# Step by step on a nitroreductase: a minibinder and its mutations

The target is a nitroreductase from Parvularculaceae, possibly one domain of the full protein.

Target sequence: MPDHRRVVPYRFIVFAGEARGRAGSILSTMYGNQNPGADAASLALEQQRFLRAPVVVAVVAKTDPAHKTPEWEQVLCCGAVCHNMLLGASASGFAGQWLTEWYAYDREVLAAFGLAQEERIAGFIYLGTAKEDPLERPRVEAADITTHWQGG

Starting minibinder, 67 residues: HLIEFVGAQPDGEGGPGSVSPEVLELAERFASVAAALQDPDAPEYEPNLERAMELLRQLMAAAEARQ

This is the structural model for those sequences.
């Protein structure tokens, strides 16, 4: 019989305490290298990104394209993990924020965080107590993104 | 728009003696249990959600313990 083990296409990297500042130093350095002439304020903002929350969790996608489970479904699983962490935070009366800004796609940053070449970030999940309730974002109308199939 | 979090500002909390192994372990456990929340109709869903919520409370208490 083939291997019946379920693929687990994700892993976690936790940034807490001083490690948040060290991550920021990596971001600031890489940002400066990519943006010659960046001012000190911009570099400081990059330095402080992970310091905005007491805990940041990177959800790393480690998909296996050779597995029986299609890689697209493994990617969707990683997205579900990110969403579940937000759901758990909200259910507990805390807040989570799922971010994938420039640093989530920068291979030098990812290598410095310990990602292998084939690994990707599904999201950085910032966790903590929100200072005020999050603002409700505008919604897309369902009719604008829905079609009714008529059989061809 | 970015969420502003309580007690996250840089003030030296990242010093060598301020992060406990407990914070790291709680974060790992929370992420792992949250990842297991797949099917709201499964019998293990509610216990896992409760476990995730308790782990997060403990994590935030440990990580947000700024006096």
């Amino acid at each position: 019989m083939p291997d019946h083990r379920r693929v687990v296409p994700y892993r976690f990297i936790v940034f807490a305490g001083e490690a948040r500042g060290r991550a920021g130093s990596i971001l600031s350095t890489m940002y400066g290298n990519q943006n010659p002439g960046a001012d000190a304020a911009s570099l400081a903002l990059e330095q402080q990104r992970f310091l905005r929350a007491p805990v940041v969790v990177a959800v790393v996608a480690k998909t296996d394209p050779a597995h029986k489970t299609p890689e697209w479904e493994q990617v969707l699983c990683c997205g579900a993990v990110c969403h579940n962490m937000l759901l758990g935070a909200s259910a507990s009366g805390f807040a989570g924020q799922w971010l994938t800004e420039w640093y989530a796609y920068d291979r030098e940053v990812l290598a410095a965080f310990g990602l292998a070449q084939e690994e990707r970030i599904a999201g950085f999940i910032y966790l903590g107590t929100a200072k005020e309730d999050p603002l409700e974002r505008p919604r897309v109308e369902a009719a604008d993104i829905t079609t009714h199939w008529q059989g061809g | 728009h970015l969420i502003e979090f309580v007690g996250a500002q840089p003030d030296g909390e990242g010093g060598p003696g301020s992060v406990s192994p407990e914070v790291l372990e709680l974060a790992e456990r929370f992420a792992s249990v949250a990842a297991a929340l797949q099917d709201p109709d499964a019998p293990e869903y509610e216990p896992n959600l409760e476990r995730a919520m308790e782990l997060l409370r403990q994590l935030m208490a440990a990580a947000e313990a700024r006096q």

Every structure and every binding outcome described here was computed by a model; none was measured in a lab.

## Step 1: F5→L / Y45→M

This pair was expected to hurt binding badly, so the starting design stayed the running best. In that design, the binder's F5 sits in the N-terminal loop against the target's R52, A53, A95, Y126, L127 and G128, while Y45, on the second helix, only grazes L87. The model could not place the variant reliably, so its new contacts are unknown. Leucine is smaller than phenylalanine and has no ring, and probably filled that broad patch less well.

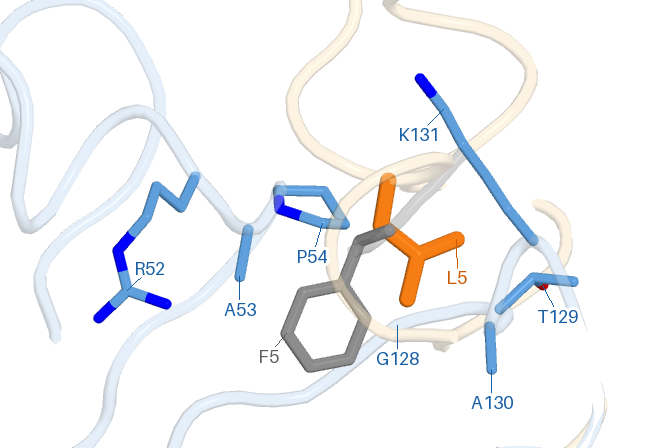
Close-up of F5→L laid onto the earlier design's pose, with the old side chain in gray, the new one in orange and target residues, including R52, A53 and K131, in blue. Dashes in these pictures mark polar contacts in a single prediction; the text counts only contacts that most of the models share.

## Step 2: V6→E / M53→R / E64→R

The trio was expected to hurt, and the running best was unchanged. The binder's V6 pairs backbone to backbone with the target's T129 and touches K131. M53 lies against A91 and S92, and E64 rests on P54 while hydrogen-bonding to T129. No dependable pose emerged for the variant. One plausible cost is at position 64, where arginine reversed the charge of a side chain already well engaged with T129.

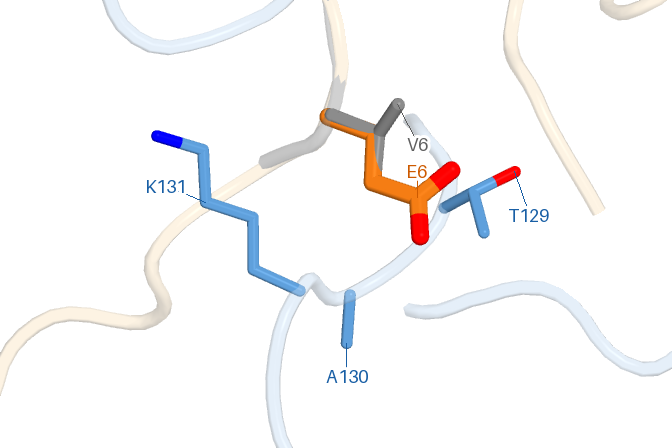
Close-up of V6→E, with the target's T129, A130 and K131.

## Step 3: L59→Y / E64→L

Together these were expected to hurt a great deal, and the running best stood. The binder's L59, on the second helix, covers the target's V55, and E64 holds T129 through hydrogen bonds. The variant's placement was too uncertain to read contacts from. A leucine side chain cannot hydrogen-bond, so E64's link to T129 was probably lost.

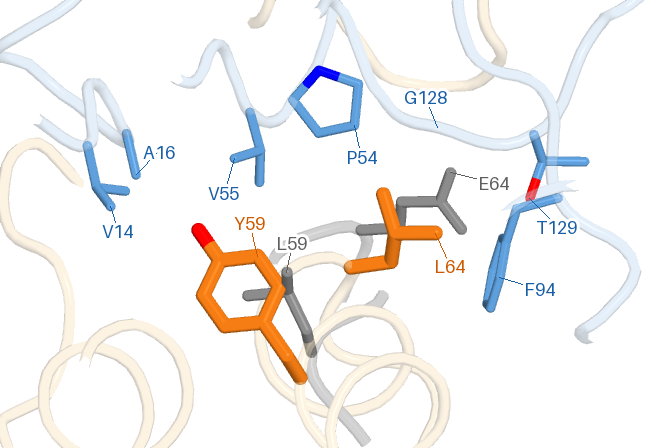
Close-up of L59→Y and E64→L, with target residues including P54, V55, F94 and T129.

## Step 4: Q9→N / E28→D

This pair was expected to hurt, so nothing was carried forward. Both mutations shorten a side chain and keep its chemistry. The binder's Q9 had only a light touch on the target's L51, and E28 a light touch on V14. With so little contact beforehand and no trustworthy pose afterward, the contacts don't explain the loss.

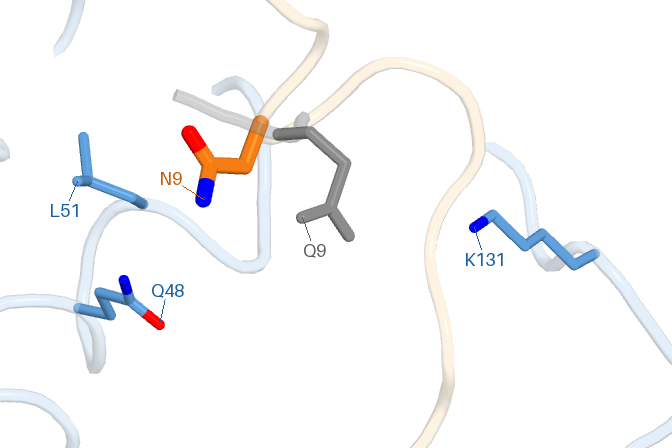
Close-up of Q9→N, with the target's Q48, L51 and K131.

## Step 5: I3→T / E4→Y

The two were expected to hurt, and the running best remained the starting design. The binder's I3 nestles against the target's A95, Q97 and A130, and its backbone hydrogen-bonds to Q97. E4 pairs with K131 through the backbone and also lies against it. The variant had no reliable pose. Tyrosine at position 4 removed a negative charge beside the positive K131, which may have contributed.

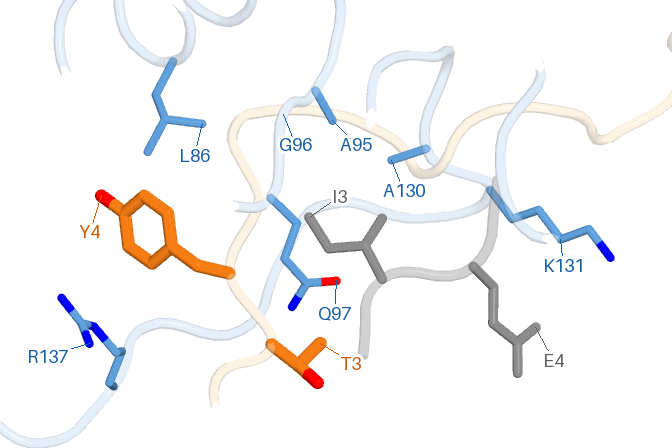
Close-up of I3→T and E4→Y laid onto the earlier design's pose, with target residues including A95, Q97, A130 and K131.

## Step 6: I3→F / A27→I

Here the pair was expected to hurt severely, and it was not kept. I3 has the contacts just described, and the binder's A27, on the first helix, sits against the target's V14. Once more the model gave no firm placement. Both mutations add bulk where the binder already met the target, so crowding is a reasonable suspicion.

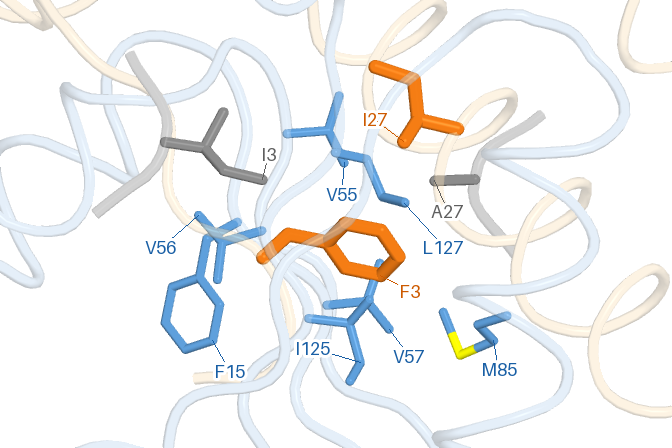
Close-up of I3→F and A27→I laid onto the earlier design's pose, with target residues including V55, V57, M85 and L127.

## Step 7: Q38→V / M53→K

This pair was expected to help greatly and became the new running best. The binder's K53 kept the contacts M53 had made with the target's A91 and S92; lysine's chain is long enough to do so. Q38 had only brushed N84, and V38 made no lasting contact. The contacts barely changed, so they don't account for so large a gain, nor do they show which mutation mattered.

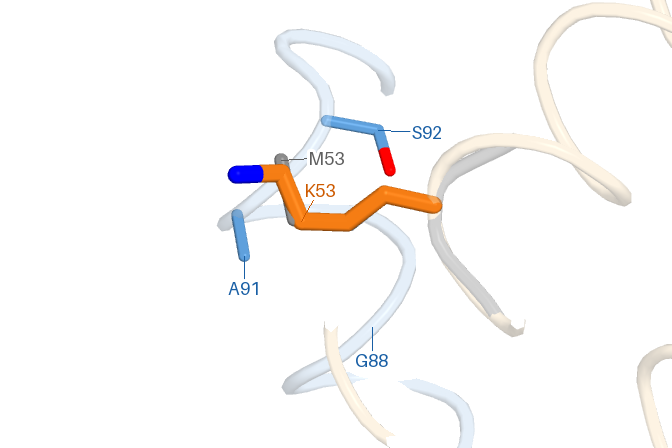
Close-up of M53→K, with the target's G88, A91 and S92.

## Step 8: V6→K / P10→L

This pair was expected to make almost no difference, and the step 7 design stayed the running best. The binder's K6 kept the backbone pairing with the target's T129 and the contact with K131, and added A130. P10's faint touches on R20 and L51 disappeared with leucine. The pairing at position 6 runs through the backbone, which may be why the side chain could change so freely.

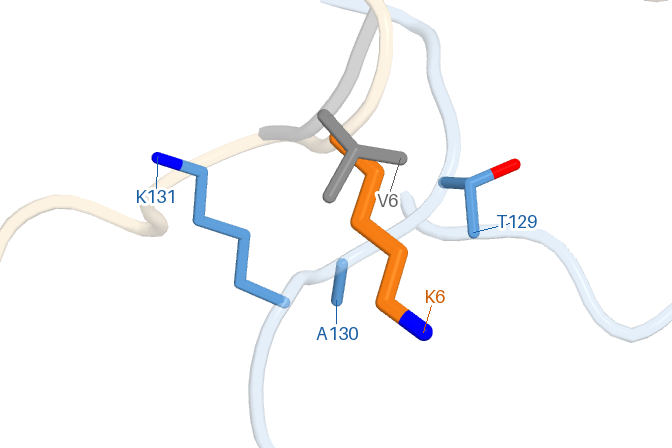
Close-up of V6→K, with the target's T129, A130 and K131.

## Step 9: Q9→D / L24→D

Both mutations brought in a negative charge, and together they were expected to hurt badly; the running best was unchanged. The backbone hydrogen bond from the binder's Q9 to the target's R20 was lost, and D9 found no lasting contact. D24 still grazed V14 and A16, as L24 had. A charged group next to those nonpolar side chains is a likely penalty.

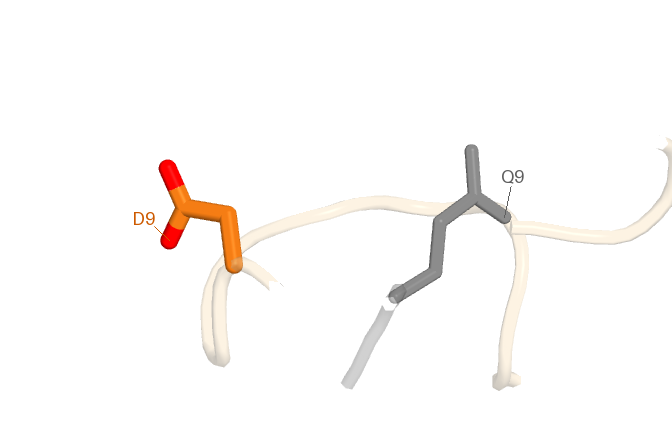
Close-up of Q9→D, with the old binder laid onto the new pose and no target residue close enough to be drawn.

## Step 10: V6→K / S18→P / A36→L

The trio was expected to help and replaced the running best. K6 made the same contacts as in step 8. P18 brushed the target's E18 much as S18 had, and position 36 touched nothing before or after. The gains were nearby in the binder's loop: A8's backbone hydrogen-bonded to R20, and P16 settled against G17 and E18. Proline restricts the backbone, so P18 may have steadied this loop, though the trio was never separated.

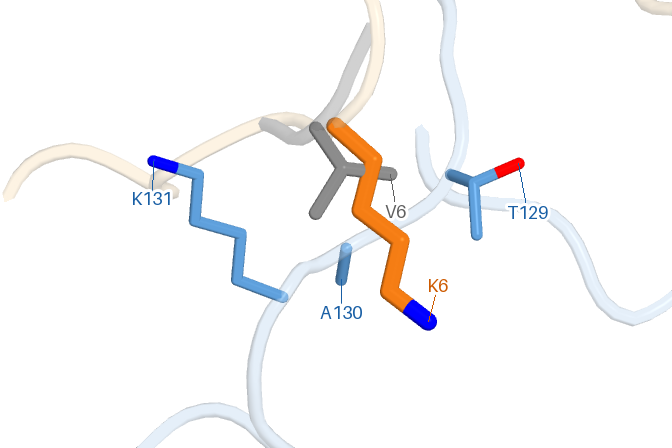
Close-up of V6→K, with the target's T129, A130 and K131.

## Step 11: R57→E / L59→M

Despite good local contacts, this pair was expected to hurt badly, and the step 10 design was kept. The binder's E57 still lay against the target's F94, and M59 held V55 and added L127. The losses were elsewhere: A8's bond to R20, E64's contact with P54 and its bond to the backbone of T129. Why these mutations would disturb those sites is not clear from the contacts.

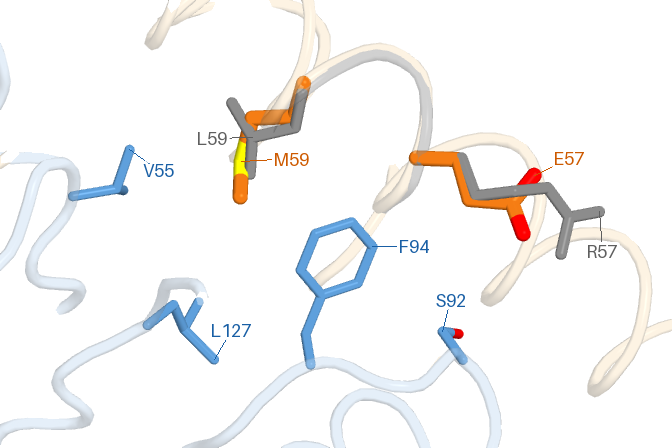
Close-up of R57→E and L59→M, with the target's V55, S92, F94 and L127.

## Step 12: P18→S / M60→L

Restoring serine at 18 while changing M60 was expected to hurt badly, and the running best held. The binder's L60 kept the target's F94 and G128 but let go of L127. In the loop, A8 lost its bond to R20, P16 its contact with E18, and G17 its backbone pairing with E18; V19 gained G17. This fits the idea that P18 steadies the loop, but M60→L may share the blame.

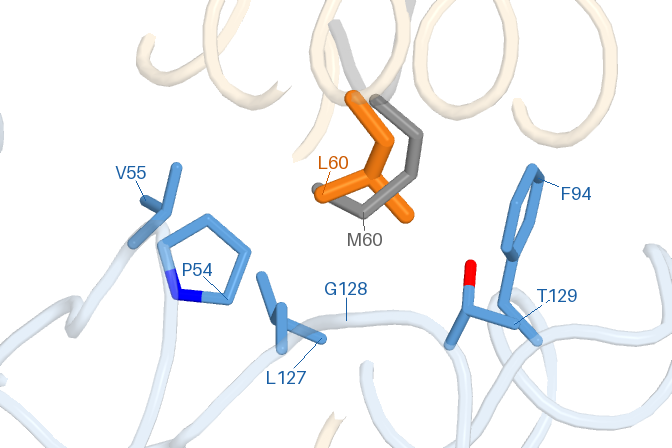
Close-up of M60→L, with target residues including V55, F94, L127 and G128.

## Step 13: L49→F / A52→V

This pair was expected to help and became the running best. On the binder's second helix, L49 had only skimmed the target's A91, whereas F49 pressed against both L87 and A91. V52 gained a light touch on G88, where A52 had reached nothing. Larger nonpolar side chains probably covered more of this nonpolar surface.

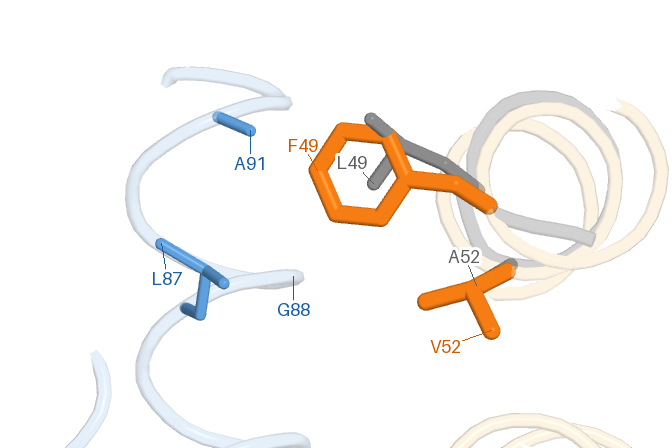
Close-up of L49→F and A52→V, with the target's L87, G88 and A91.

## Step 14: L59→E / A63→Y

The pair was expected to hurt badly, leaving the step 13 design in place. The binder's L59 covers the target's V55, and A63 lightly touches P54 and V55. No credible pose came back. Glutamate would put a charge against nonpolar V55, a probable part of the problem.

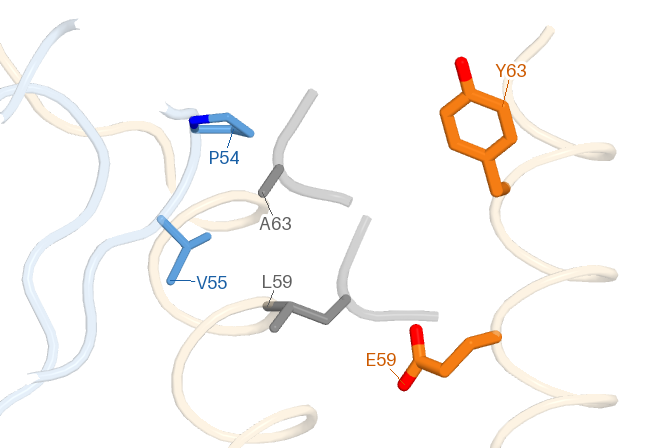
Close-up of L59→E and A63→Y laid onto the earlier design's pose, with the target's P54 and V55.

## Step 15: S32→I / M60→Y

These two were also expected to hurt badly, and neither was kept. The binder's S32 barely meets the target's F12, while M60 lies against F94, L127 and G128. The variant's pose was unreliable. Tyrosine is bulkier and stiffer than methionine, and may not have suited the same space.

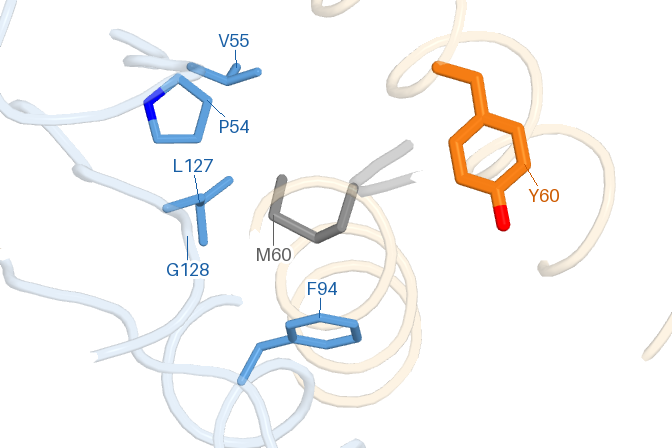
Close-up of M60→Y laid onto the earlier design's pose, with target residues including V55, F94, L127 and G128.

## Step 16: I3→F / L37→Q

A large loss was expected here, and the running best stayed put. The binder's F3 kept its backbone bond to the target's Q97 but lost the one to R52, and exchanged contact with A130 for P134. Q37 hydrogen-bonded to N84 through its side chain, replacing L37's backbone bond and packing there. F5 gained a backbone pairing with R52, but on the first helix A31 left M85 and A34 lost its packing against N84. Phenylalanine's extra size may have shifted the N-terminal loop.

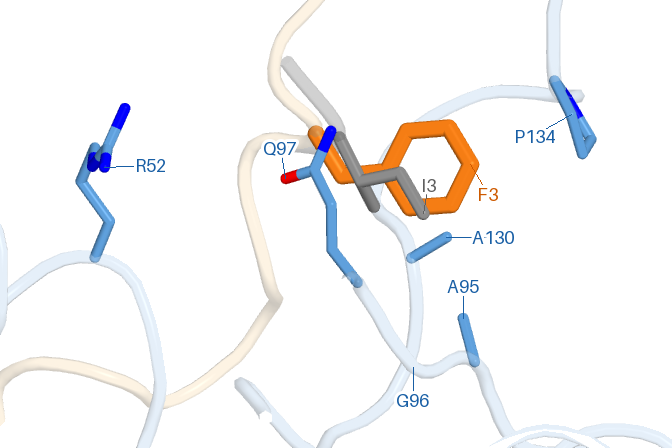
Close-up of I3→F, with target residues including R52, Q97, A130 and P134.

## Step 17: I3→L / A35→F / F49→M

The trio was expected to hurt badly and was dropped. I3 and F49 had the contacts already described, and the binder's A35, on the first helix, sits against the target's Y10 and V81. The model settled on no clear pose. Phenylalanine is far larger than alanine, so crowding at position 35 is one possible cause.

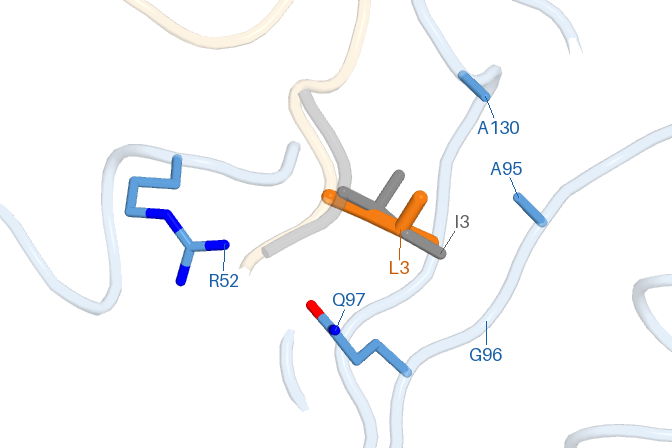
Close-up of I3→L, with the target's R52, A95, G96, Q97 and A130.

## Step 18: P16→V / A35→F

This pair, too, was expected to hurt badly, and the running best was unchanged. The binder's P16 lies against the target's E18 and L51, and A35 against Y10 and V81. Again the new pose could not be trusted. Crowding by F35 would fit here as well, but P16→V was not tested apart from it.

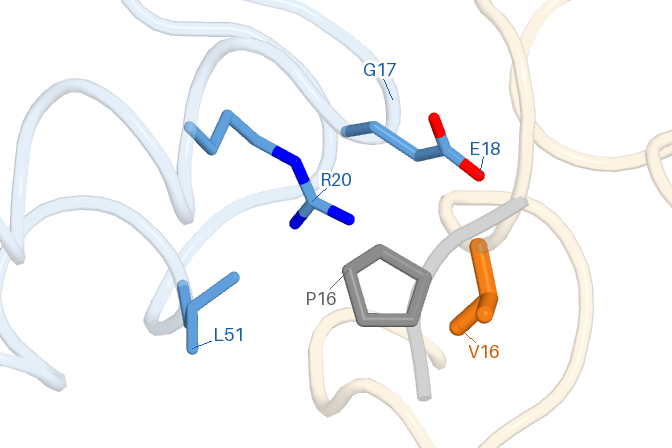
Close-up of P16→V, with the target's G17, E18, R20 and L51.

## Step 19: L2→P / K53→R / M60→I

The trio was expected to hurt badly and was not carried forward. The binder's L2 had rested on the target's R52 and L99; P2 merely brushed R52 and Q97. R53 replaced lysine's packing on A91 with a side-chain hydrogen bond to that residue's backbone, and I60 kept all of M60's contacts. A63 gained P54, while A31 lost M85. Proline's smaller side chain probably covered less surface than leucine's.

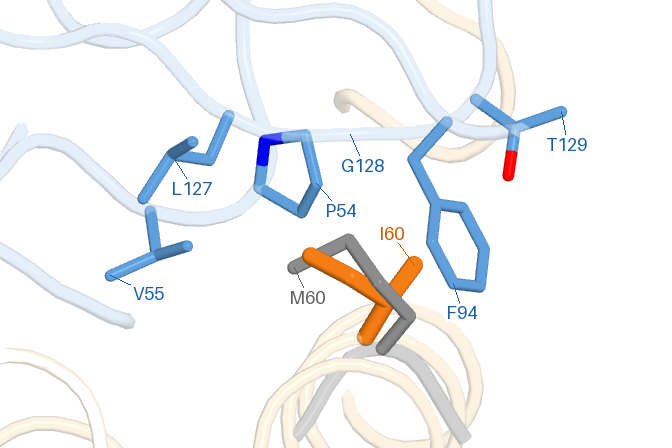
Close-up of M60→I, with target residues including V55, F94, L127 and G128.

## The final design

The overall best was the step 13 design, which carries Q38→V, M53→K, V6→K, S18→P, A36→L, L49→F and A52→V. It is predicted to bind far better than the starting design, with a confident modelled interface.

Final sequence: HLIEFKGAQPDGEGGPGPVSPEVLELAERFASVAALLVDPDAPEYEPNFERVKELLRQLMAAAEARQ

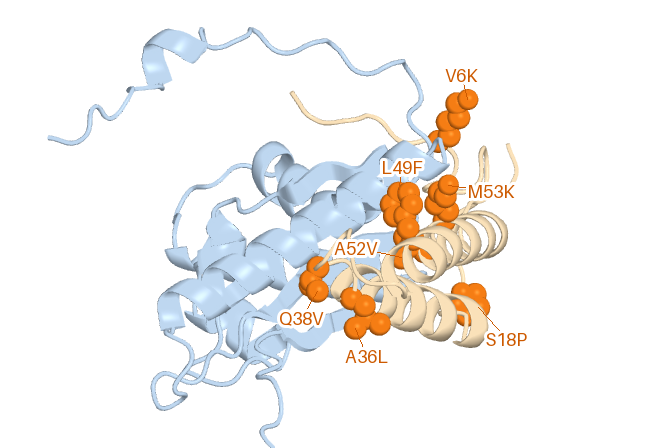
The whole final complex, with the target in pale blue, the binder in pale orange and the side chains that differ from the start as orange spheres.

## What this target wants from a binder

No mutation was tested alone, so these lessons are what the predictions favor, not settled rules.

In the binder's N-terminal loop, they favor nonpolar side chains at positions 2, 3 and 5, facing a surface that includes the target's R52, A95, Q97 and L127. Isoleucine at 3 looks particularly hard to replace: threonine, phenylalanine and leucine all appeared only in losing combinations. Position 6 is more forgiving, since lysine kept the backbone pairing with T129. Proline at 18 is worth keeping, with the neighboring contacts to R20 and E18.

On the first helix, small residues suit positions 27 and 35, against V14 and against Y10 and V81. Larger side chains there came only with losses.

On the second helix, leucine at 59 covers V55 and methionine at 60 meets F94, L127 and G128; every replacement tried at either position was part of a losing combination. Phenylalanine at 49 suits L87 and A91, and lysine is well accepted at 53. Just beyond, E64 is best left to hydrogen-bond with T129.

The main things to avoid are negative charge against nonpolar patches, as at positions 24 and 59, and added bulk where the fit is already close. Good local contacts are not enough, either: step 11 kept them and was still predicted to lose badly.